The binder covered a largely helical face of YafQ, an mRNA interferase from Gammaproteobacteria. Aromatic and aliphatic side chains made up much of this surface, alongside several lysines, a tyrosine from a strand and an arginine-bearing loop.

Target sequence: MLKIRYSNHFKKDFKKVRNLPLPDLKAIFEVISTLEKGLTLDKKYKDHELSGNWAKFRECHIKPDQLLIYKINSDELQLARLGTHSDLF

Starting binder sequence: SLIMAIYNLLKALLTFFLLIFLAANKDHSGLEKIFDKRTERLVKELVQEAEKLKDEFPKDVKELKKGEPALTRQLKKDMRKIIRAKIKALQ

Here is the predicted structure of the unmutated complex.
């Protein structure tokens, strides 16, 4: 189990999504839980490495327009951003 | 059982929310009341989602609707215990 760290920006992002319908909340929880266990995400989540300002971070698509930006460092899962494409870019 | 699966799912989800709340906020006053309201909302929403399966699992959905108040009370009780334990561990 990786130790989860929440960035300040992720905490703000989470406030925007915490009232979504239960299926959306369950999907967010399941993706983060899979990453916490150090497991590989299903191909449908289109998990990939980012570049530029986000070098060494990864992005996955919890839903087509709900993105998680994260980084795995040693024994830590760093949650950087959570939101729509428009919110993050 | 369906009720136990729902209980386990909602408890895990609420605990996940709790960990984020504790990380974001140094003032933990009123946290039990906040989570009482979140529990009520999530149980109600999940029962509404389960009603969509009424044709496939009519007996299970009927039992879930009948058990909704007890499920809500048990989740509130268990979440209050978890909140108190997590706050105590931070001291």
């Amino acid at each position: 189990m990786l130790k989860i760290r929440y960035s300040n920006h992720f905490k703000k992002d989470f406030k925007k999504v915490r009232n979504l319908p239960l299926p959306d909340l369950k999907a967010i929880f399941e993706v983060i839980s899979t990453l916490e266990k150090g497991l590989t995400l299903d191909k449908k989540y289109k998990d990939h490495e980012l570049s530029g300002n986000w070098a060494k971070f990864r992005e996955c698509h919890i839903k087509p327009d709900q993105l998680l930006i994260y980084k795995i460092n040693s024994d830590e899962l760093q949650l950087a951003r959570l939101g729509t494409h428009s919110d993050l870019f | 059982s369906l009720i136990m699966a729902i209980y386990n799912l909602l408890k895990a989800l609420l605990t996940f929310f709790l960990l984020i709340f504790l990380a974001a906020n140094k003032d933990h006053s009123g946290l039990e009341k906040i989570f009482d309201k979140r529990t009520e909302r999530l149980v109600k929403e999940l029962v509404q989602e389960a009603e969509k399966l009424k044709d496939e699992f009519p007996k299970d959905v009927k039992e879930l609707k009948k058990g909704e108040p007890a499920l809500t009370r048990q989740l509130k009780k268990d979440m209050r215990k978890i909140i108190r334990a997590k706050i105590k561990a931070l001291q």

The binder was a 91-residue minibinder. Its helix 1 lay across target residues including Tyr6, Phe14, Leu25 and Phe29, while helix 2 met the target's stretch from Arg18 to Leu22. Nothing here rests on binding measurements; every structure and outcome was predicted. Each variant made one substitution in the current lead, meaning the best design up to that point.

## Variant 1: R41Q

Arg41, on binder helix 2, rested against target Asn19 and hydrogen-bonded to its backbone. With R41Q installed, the design was predicted to be an inferior binder. The variant could not be placed reliably on the target, so its contacts were unknown. Glutamine is shorter than arginine and may have fallen short of the loop backbone.

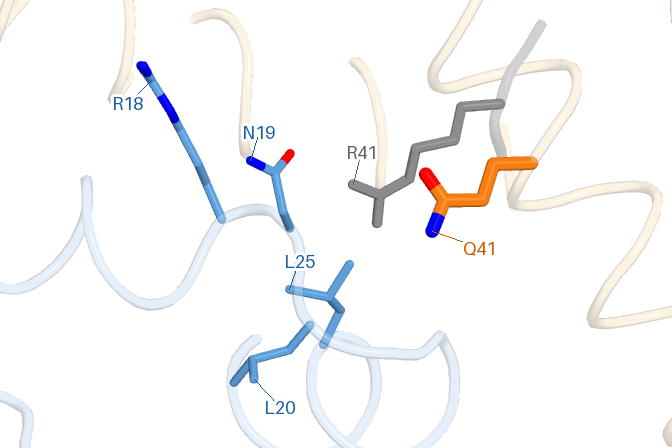
R41Q, with the old side chain in gray, the new one in orange, and target Arg18, Asn19, Leu20 and Leu25 in blue. Here and below, any dashes link polar atoms that lie close in one sampled model; the text goes by what most predictions agree on, which may be fewer bonds.

## Variant 2: F17I

Phe17, on binder helix 1, lay against target Phe14 and Leu25. The model suggested that F17I left affinity lower than that of the starting design, which remained the lead. No dependable binding geometry emerged, so there were no contacts to explain why exchanging the ring for a smaller, branched side chain hurt in this sequence.

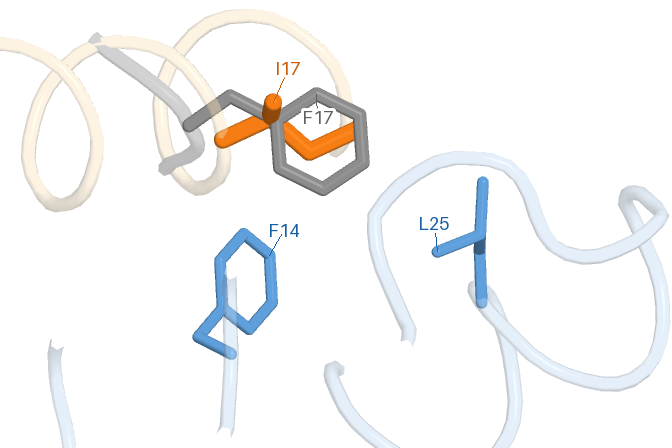
F17I beside target Phe14 and Leu25.

## Variant 3: F16G

F16G removed a helix 1 ring that nestled among target Phe14, Phe29 and Ile32. Modelled in complex with the target, this variant seemed a far weaker binder, and its position was uncertain. Glycine probably left the hydrophobic patch uncovered, and its flexibility may also have loosened the helix.

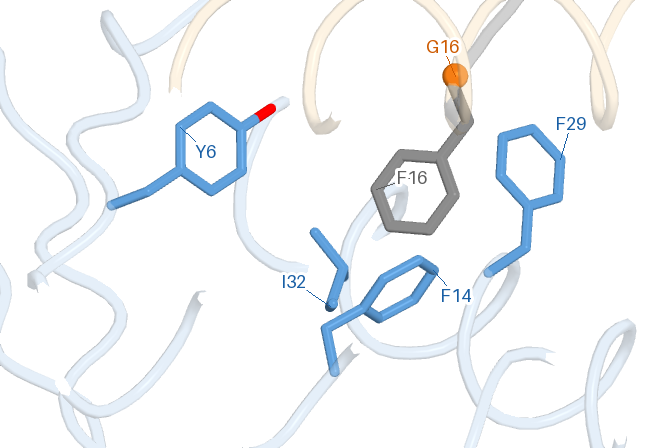
F16G laid onto the earlier design's pose, with target Tyr6, Phe14, Phe29 and Ile32.

## Variant 4: A12L

The small side chain of Ala12, on binder helix 1, touched target Phe29. With A12L, predicted affinity fell sharply, and the model found no convincing arrangement of the complex. A likely reading was that the space beside Phe29 admitted a methyl group but not a leucine, however well its hydrophobic character suited the surface.

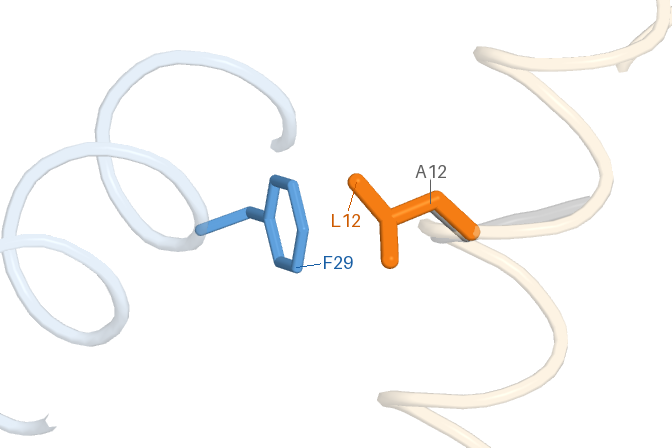
A12L superimposed on the earlier design's pose, next to target Phe29.

## Variant 5: L42D

Leu42, on binder helix 2, only grazed target Leu22 and Leu25. With L42D in place, the design was expected to be a poorer binder. Its placement on the target was unresolved. Even where contact is light, a carboxylate beside two leucines could lose hydration without gaining a polar partner, and aspartate also tends to destabilize helices.

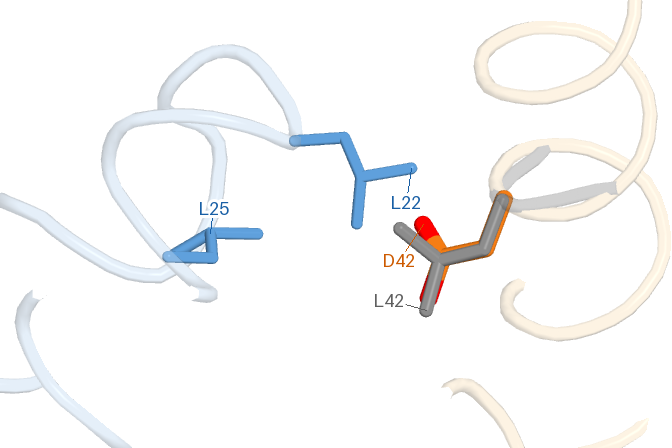
L42D laid onto the earlier design's pose, near target Leu22 and Leu25.

## Variant 6: K33E

K33E reversed the charge of a helix 2 residue that had no lasting contact with the target. The model suggested that affinity stayed about where it was, and the substitution was not kept. Glu33 found no steady partner either, and binder Glu45 lost its packing against target Pro21. Position 33 was probably too far from the target for its charge to matter much.

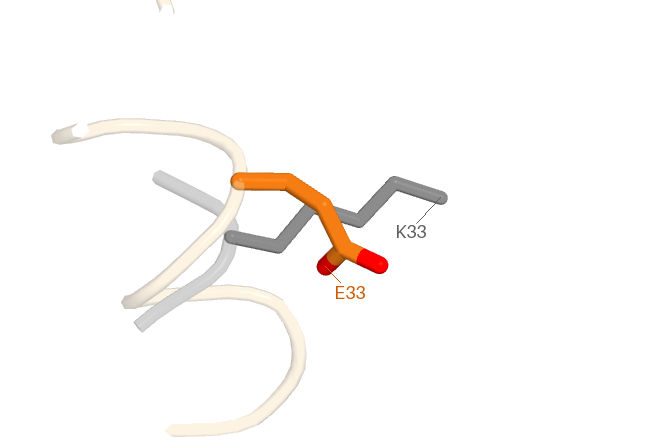
K33E, with no target residue near enough to be drawn.

## Variant 7: E45S

Glu45, on binder helix 2, lay against target Pro21 and Leu22 and hydrogen-bonded to the Leu22 backbone. When E45S was introduced, predicted binding was essentially unchanged, and the lead kept its glutamate. Ser45 merely brushed Leu22, and binder Arg41 no longer packed against target Asn19. These peripheral contacts apparently contributed little on balance.

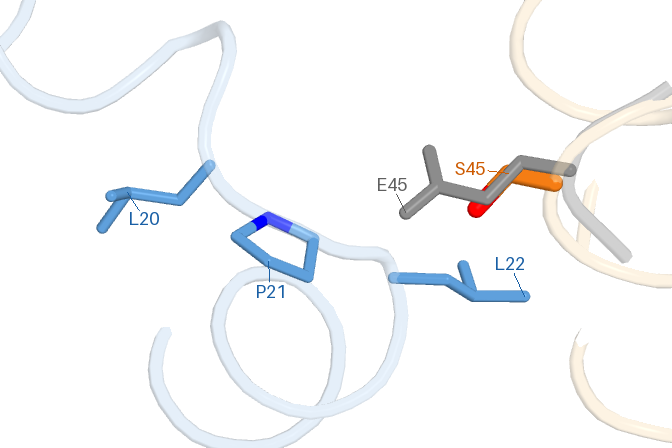
E45S near target Leu20, Pro21 and Leu22.

## Variant 8: R38A

Arg38, on binder helix 2, leaned on target Arg18 and hydrogen-bonded to its backbone, bringing like charges close. The modelled R38A variant seemed no different as a binder and was not carried forward. Ala38 had no persistent target contact. Elsewhere, binder Ile20 met target Phe10, binder Leu42 met target Leu22, and binder Asn25 hydrogen-bonded to target Lys15, while binder Ala12 and Phe16 parted from target Phe29 and Phe14, respectively. These gains, with the relief of repulsion, may have offset the losses.

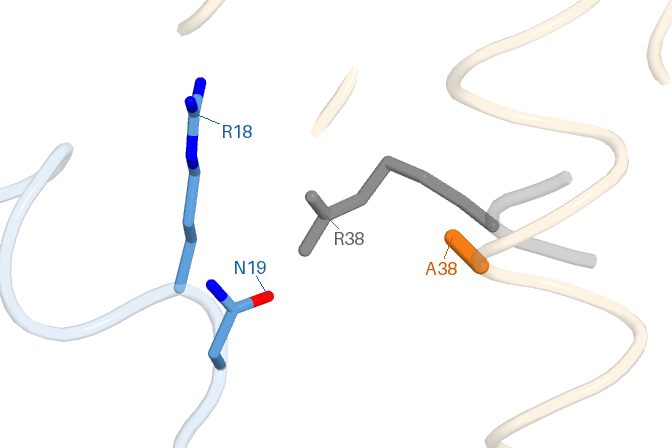
R38A beside target Arg18 and Asn19.

## Variant 9: L9F

Leu9, on binder helix 1, rested on target Lys26. With L9F, predicted affinity rose greatly, and this variant became the current lead. Phe9 kept the Lys26 contact and also reached target Phe29, while binder Phe16 gained contact with target Ile28. The larger ring plausibly bridged the lysine's hydrocarbon stem and the neighbouring aromatic, seating the helix more firmly.

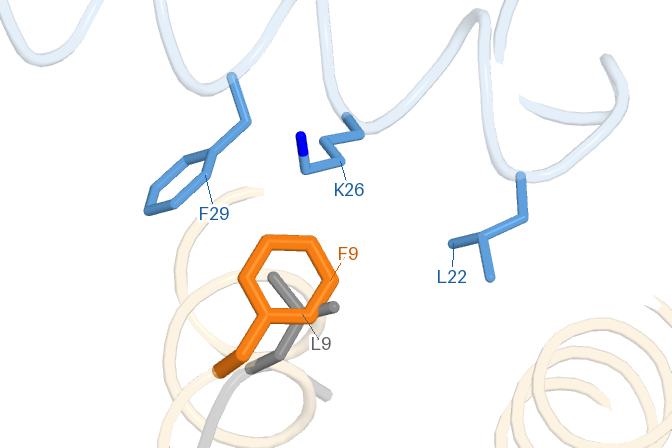
L9F with target Leu22, Lys26 and Phe29.

## Variant 10: L13I

Leu13, a helical turn beyond binder Phe9, sat against target Leu25 and Phe29. With L13I installed, the design was predicted to be a far inferior binder. Ile13 kept Phe29 but touched target Lys26 in place of Leu25. Added contacts from binder Leu10 and Arg38, to target Leu22 and Arg18 respectively, did not compensate. Isoleucine is the same size as leucine but branches nearer the backbone, which suggested that shape mattered here.

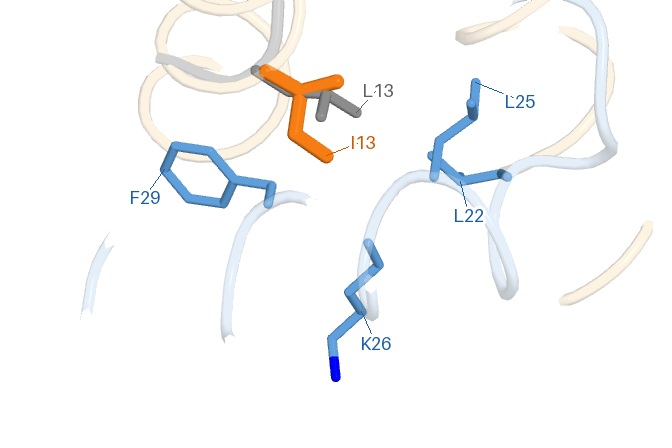
L13I among target Leu22, Leu25, Lys26 and Phe29.

## Variant 11: A23E

Ala23, near the end of binder helix 1, touched target Tyr6, and its backbone hydrogen-bonded to target Lys11. The model suggested that A23E lowered affinity. Glu23 preserved both interactions, although binder Phe16 lost target Ile28. The local contacts did not explain the decline, but no salt bridge to Lys11 appeared that might have repaid placing a charge beside the tyrosine.

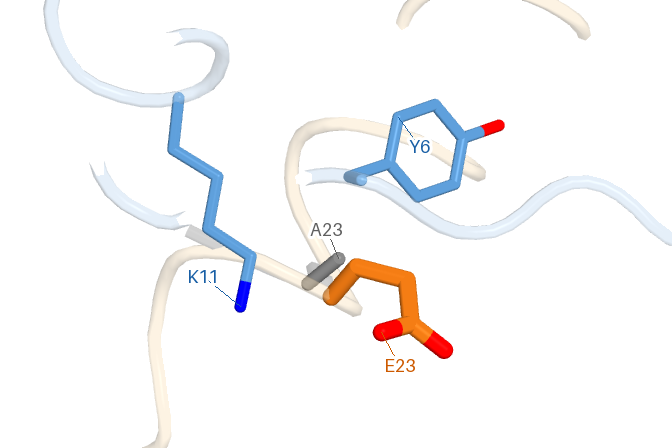
A23E next to target Tyr6 and Lys11.

## Variant 12: F21V

Phe21, on binder helix 1, made only glancing contact with target Arg18. When F21V was introduced into the current lead, predicted binding weakened. Val21 did not engage the target consistently, and binder Phe16 again lost target Ile28. Valine may have been too short to interact with the arginine, and it is a mediocre helix former.

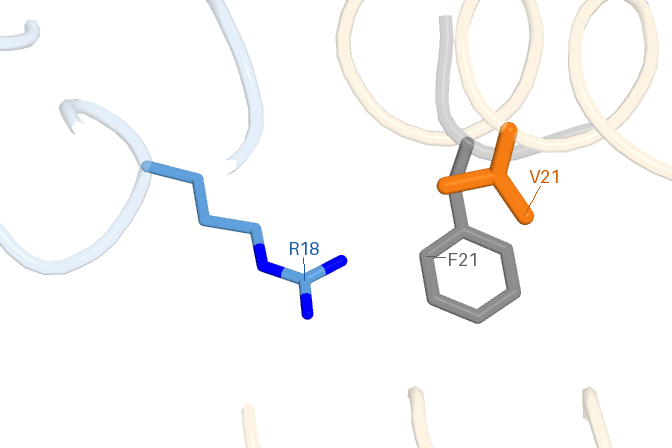
F21V near target Arg18.

## Variant 13: F16V

In the current lead, binder Phe16 was surrounded by target Phe14, Ile28, Phe29 and Ile32. Modelled with the target, the F16V variant appeared a much weaker binder, and it yielded no trustworthy complex. Hydrophobicity alone seemed insufficient, presumably because valine could not span the patch that the ring had covered.

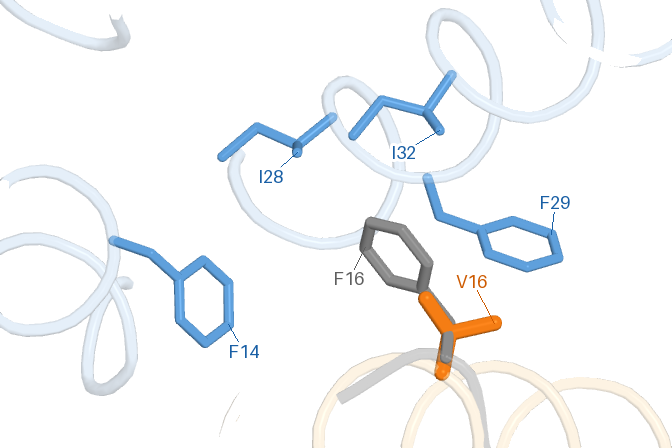
F16V with target Phe14, Ile28, Phe29 and Ile32.

## Variant 14: F9I

Binder Phe9 lay across target Lys26 and Phe29. With F9I, computed affinity fell steeply, and the binder's position could not be established. Both leucine and isoleucine fared far worse than phenylalanine at this site, suggesting that the reach and flat face of the ring were what counted.

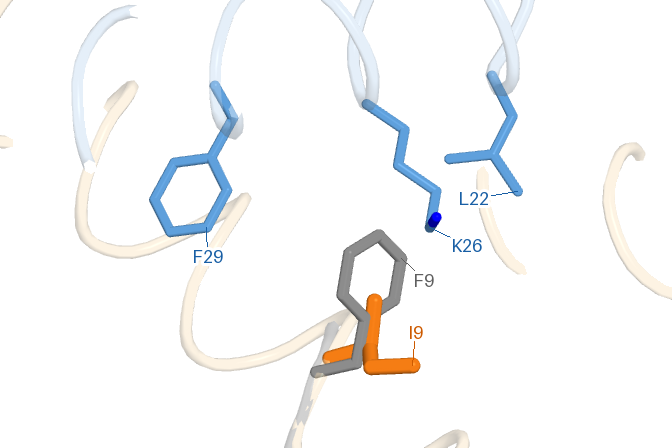
F9I beside target Leu22, Lys26 and Phe29.

## Variant 15: F16R

F16R put a long, charged side chain where the binder's ring had met target Phe14, Ile28, Phe29 and Ile32. The resulting design was expected to be a much poorer binder. The model offered no reliable placement for it. Arginine had ample length, but burying its charge among nonpolar residues would probably have been costly.

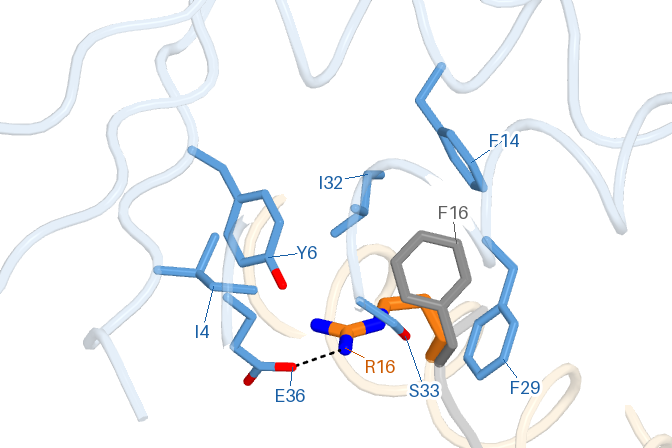
F16R with target Ile4, Tyr6, Phe14, Phe29, Ile32, Ser33 and Glu36.

## Variant 16: F17I

Binder Phe17 still touched target Phe14 and Leu25, now in a lead carrying L9F. The model suggested that F17I left affinity far higher than before, and the variant became the current lead. Ile17 contacted Phe14 alone, while binder Phe21 settled against target Arg18.

The same substitution had been unfavorable in the starting design, which differed only at position 9, so its effect depended on that residue. Perhaps a helix anchored by Phe9 could benefit from less bulk at position 17, although the contacts did not establish a mechanism.

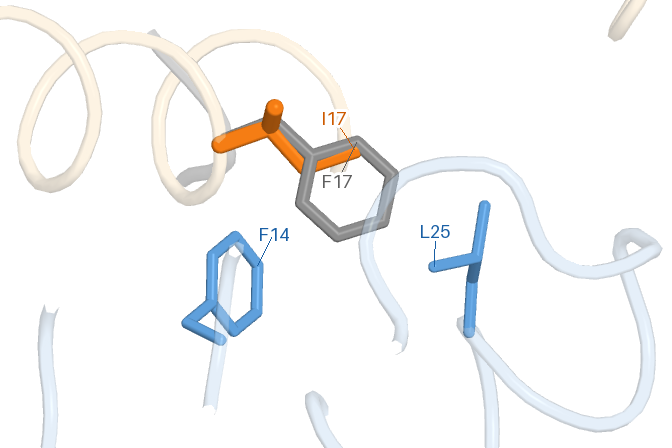
F17I with target Phe14 and Leu25.

## Variant 17: F21E

Binder Phe21 now rested against target Arg18. When F21E was introduced, predicted binding improved, and the variant took over as the current lead. Glu21 formed a salt bridge with Arg18. Binder Asn25 gained a hydrogen bond to target Lys15, and binder Arg38 lost its bond to the Arg18 backbone. A complementary charge probably suited this basic edge of the site better than an aromatic ring did.

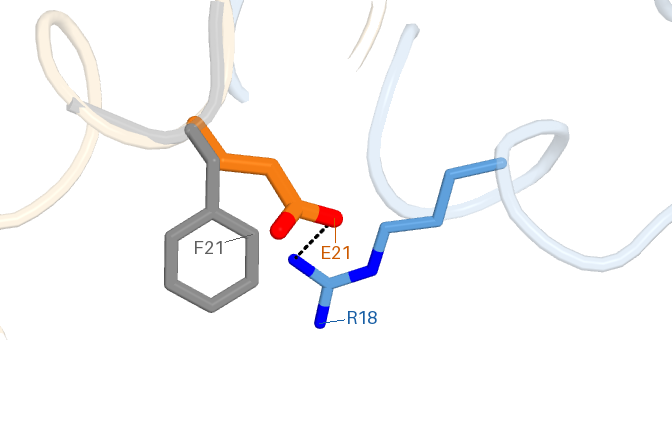
F21E beside target Arg18.

## Variant 18: L13F

L13F enlarged the helix 1 side chain that lay against target Leu25 and Phe29. In the modelled complex, the variant seemed a far weaker binder. Phe13 kept both partners, but binder Ala12 lost target Phe29, binder Phe16 lost target Ile28, and binder Arg38 lost a hydrogen bond to target Asn19. The ring may have acted as a wedge, holding its neighbours off the surface.

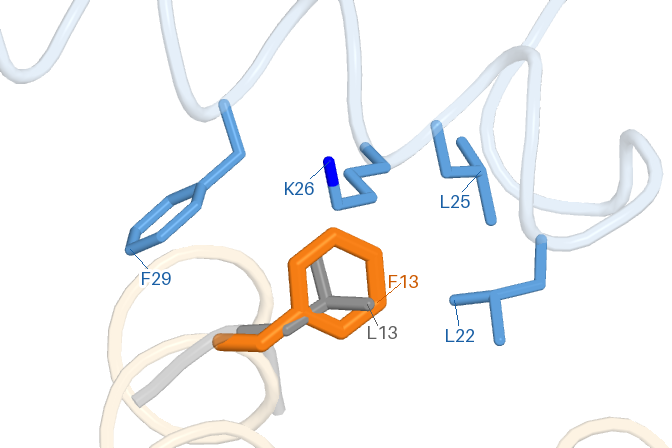
L13F among target Leu22, Leu25, Lys26 and Phe29.

## Variant 19: F16Y

F16Y added a hydroxyl to the binder ring that sat among target Phe14, Ile28, Phe29 and Ile32. With this substitution, predicted affinity fell. Of those partners Tyr16 kept only Phe29, and it now touched target Ser33 and hydrogen-bonded to target Glu36. Phe29 also met binder Ile17 and Ile20 in place of Phe9 and Ala12. The hydroxyl's need for a polar partner may have shifted the helix along the surface.

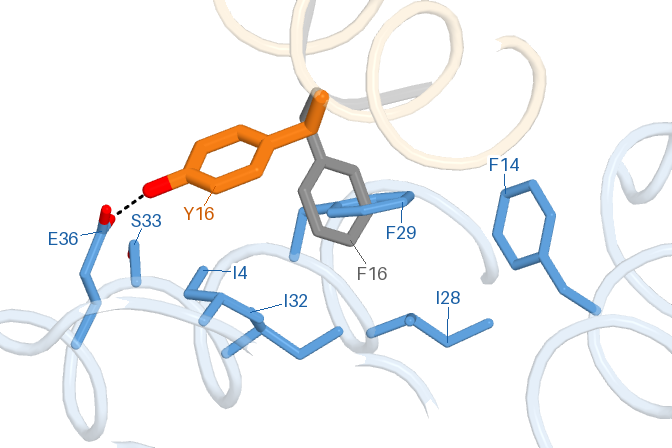
F16Y with target Ile4, Phe14, Ile28, Phe29, Ile32, Ser33 and Glu36.

## The resulting design

The best design overall was variant 17, which carried L9F, F17I and F21E. It was predicted to bind far better than the starting design, and its interface was modelled with confidence.

Final binder sequence: SLIMAIYNFLKALLTFILLIELAANKDHSGLEKIFDKRTERLVKELVQEAEKLKDEFPKDVKELKKGEPALTRQLKKDMRKIIRAKIKALQ

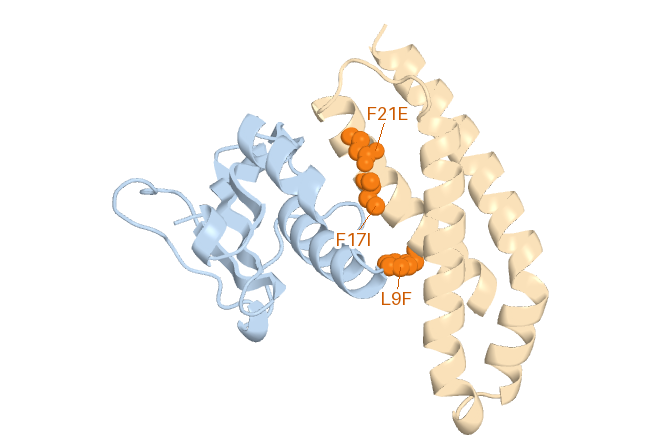
The whole final complex, with the target in pale blue, the binder in pale orange and the side chains changed by L9F, F17I and F21E as orange spheres.

## What this target wanted from a binder

The predictions favored a closely fitted hydrophobic face on binder helix 1, centred on target Phe14, Leu25 and Phe29. Binder positions 9, 12, 13 and 16 carried this interface. The preferred side chains were an aromatic ring at 9, a small alanine at 12, leucine at 13 and phenylalanine at 16. Isoleucine was preferred at binder position 17, but only once Phe9 was present.

Around that core, the predictions favored glutamate at binder position 21, opposite target Arg18, along with keeping binder Ala23, Arg41 and Leu42. The substitutions tried at binder positions 33, 38 and 45 made little difference.

The changes to avoid, according to the predictions, were an aliphatic residue at 9, extra bulk at 12 or 13, branching near the backbone at 13, and a smaller, charged or hydroxyl-bearing residue at 16. Valine at 21 and glutamine at 41 were also disfavored. Despite the target's many basic residues, an added acid improved predicted binding only where it formed a salt bridge, and acids were unfavorable at binder positions 23 and 42.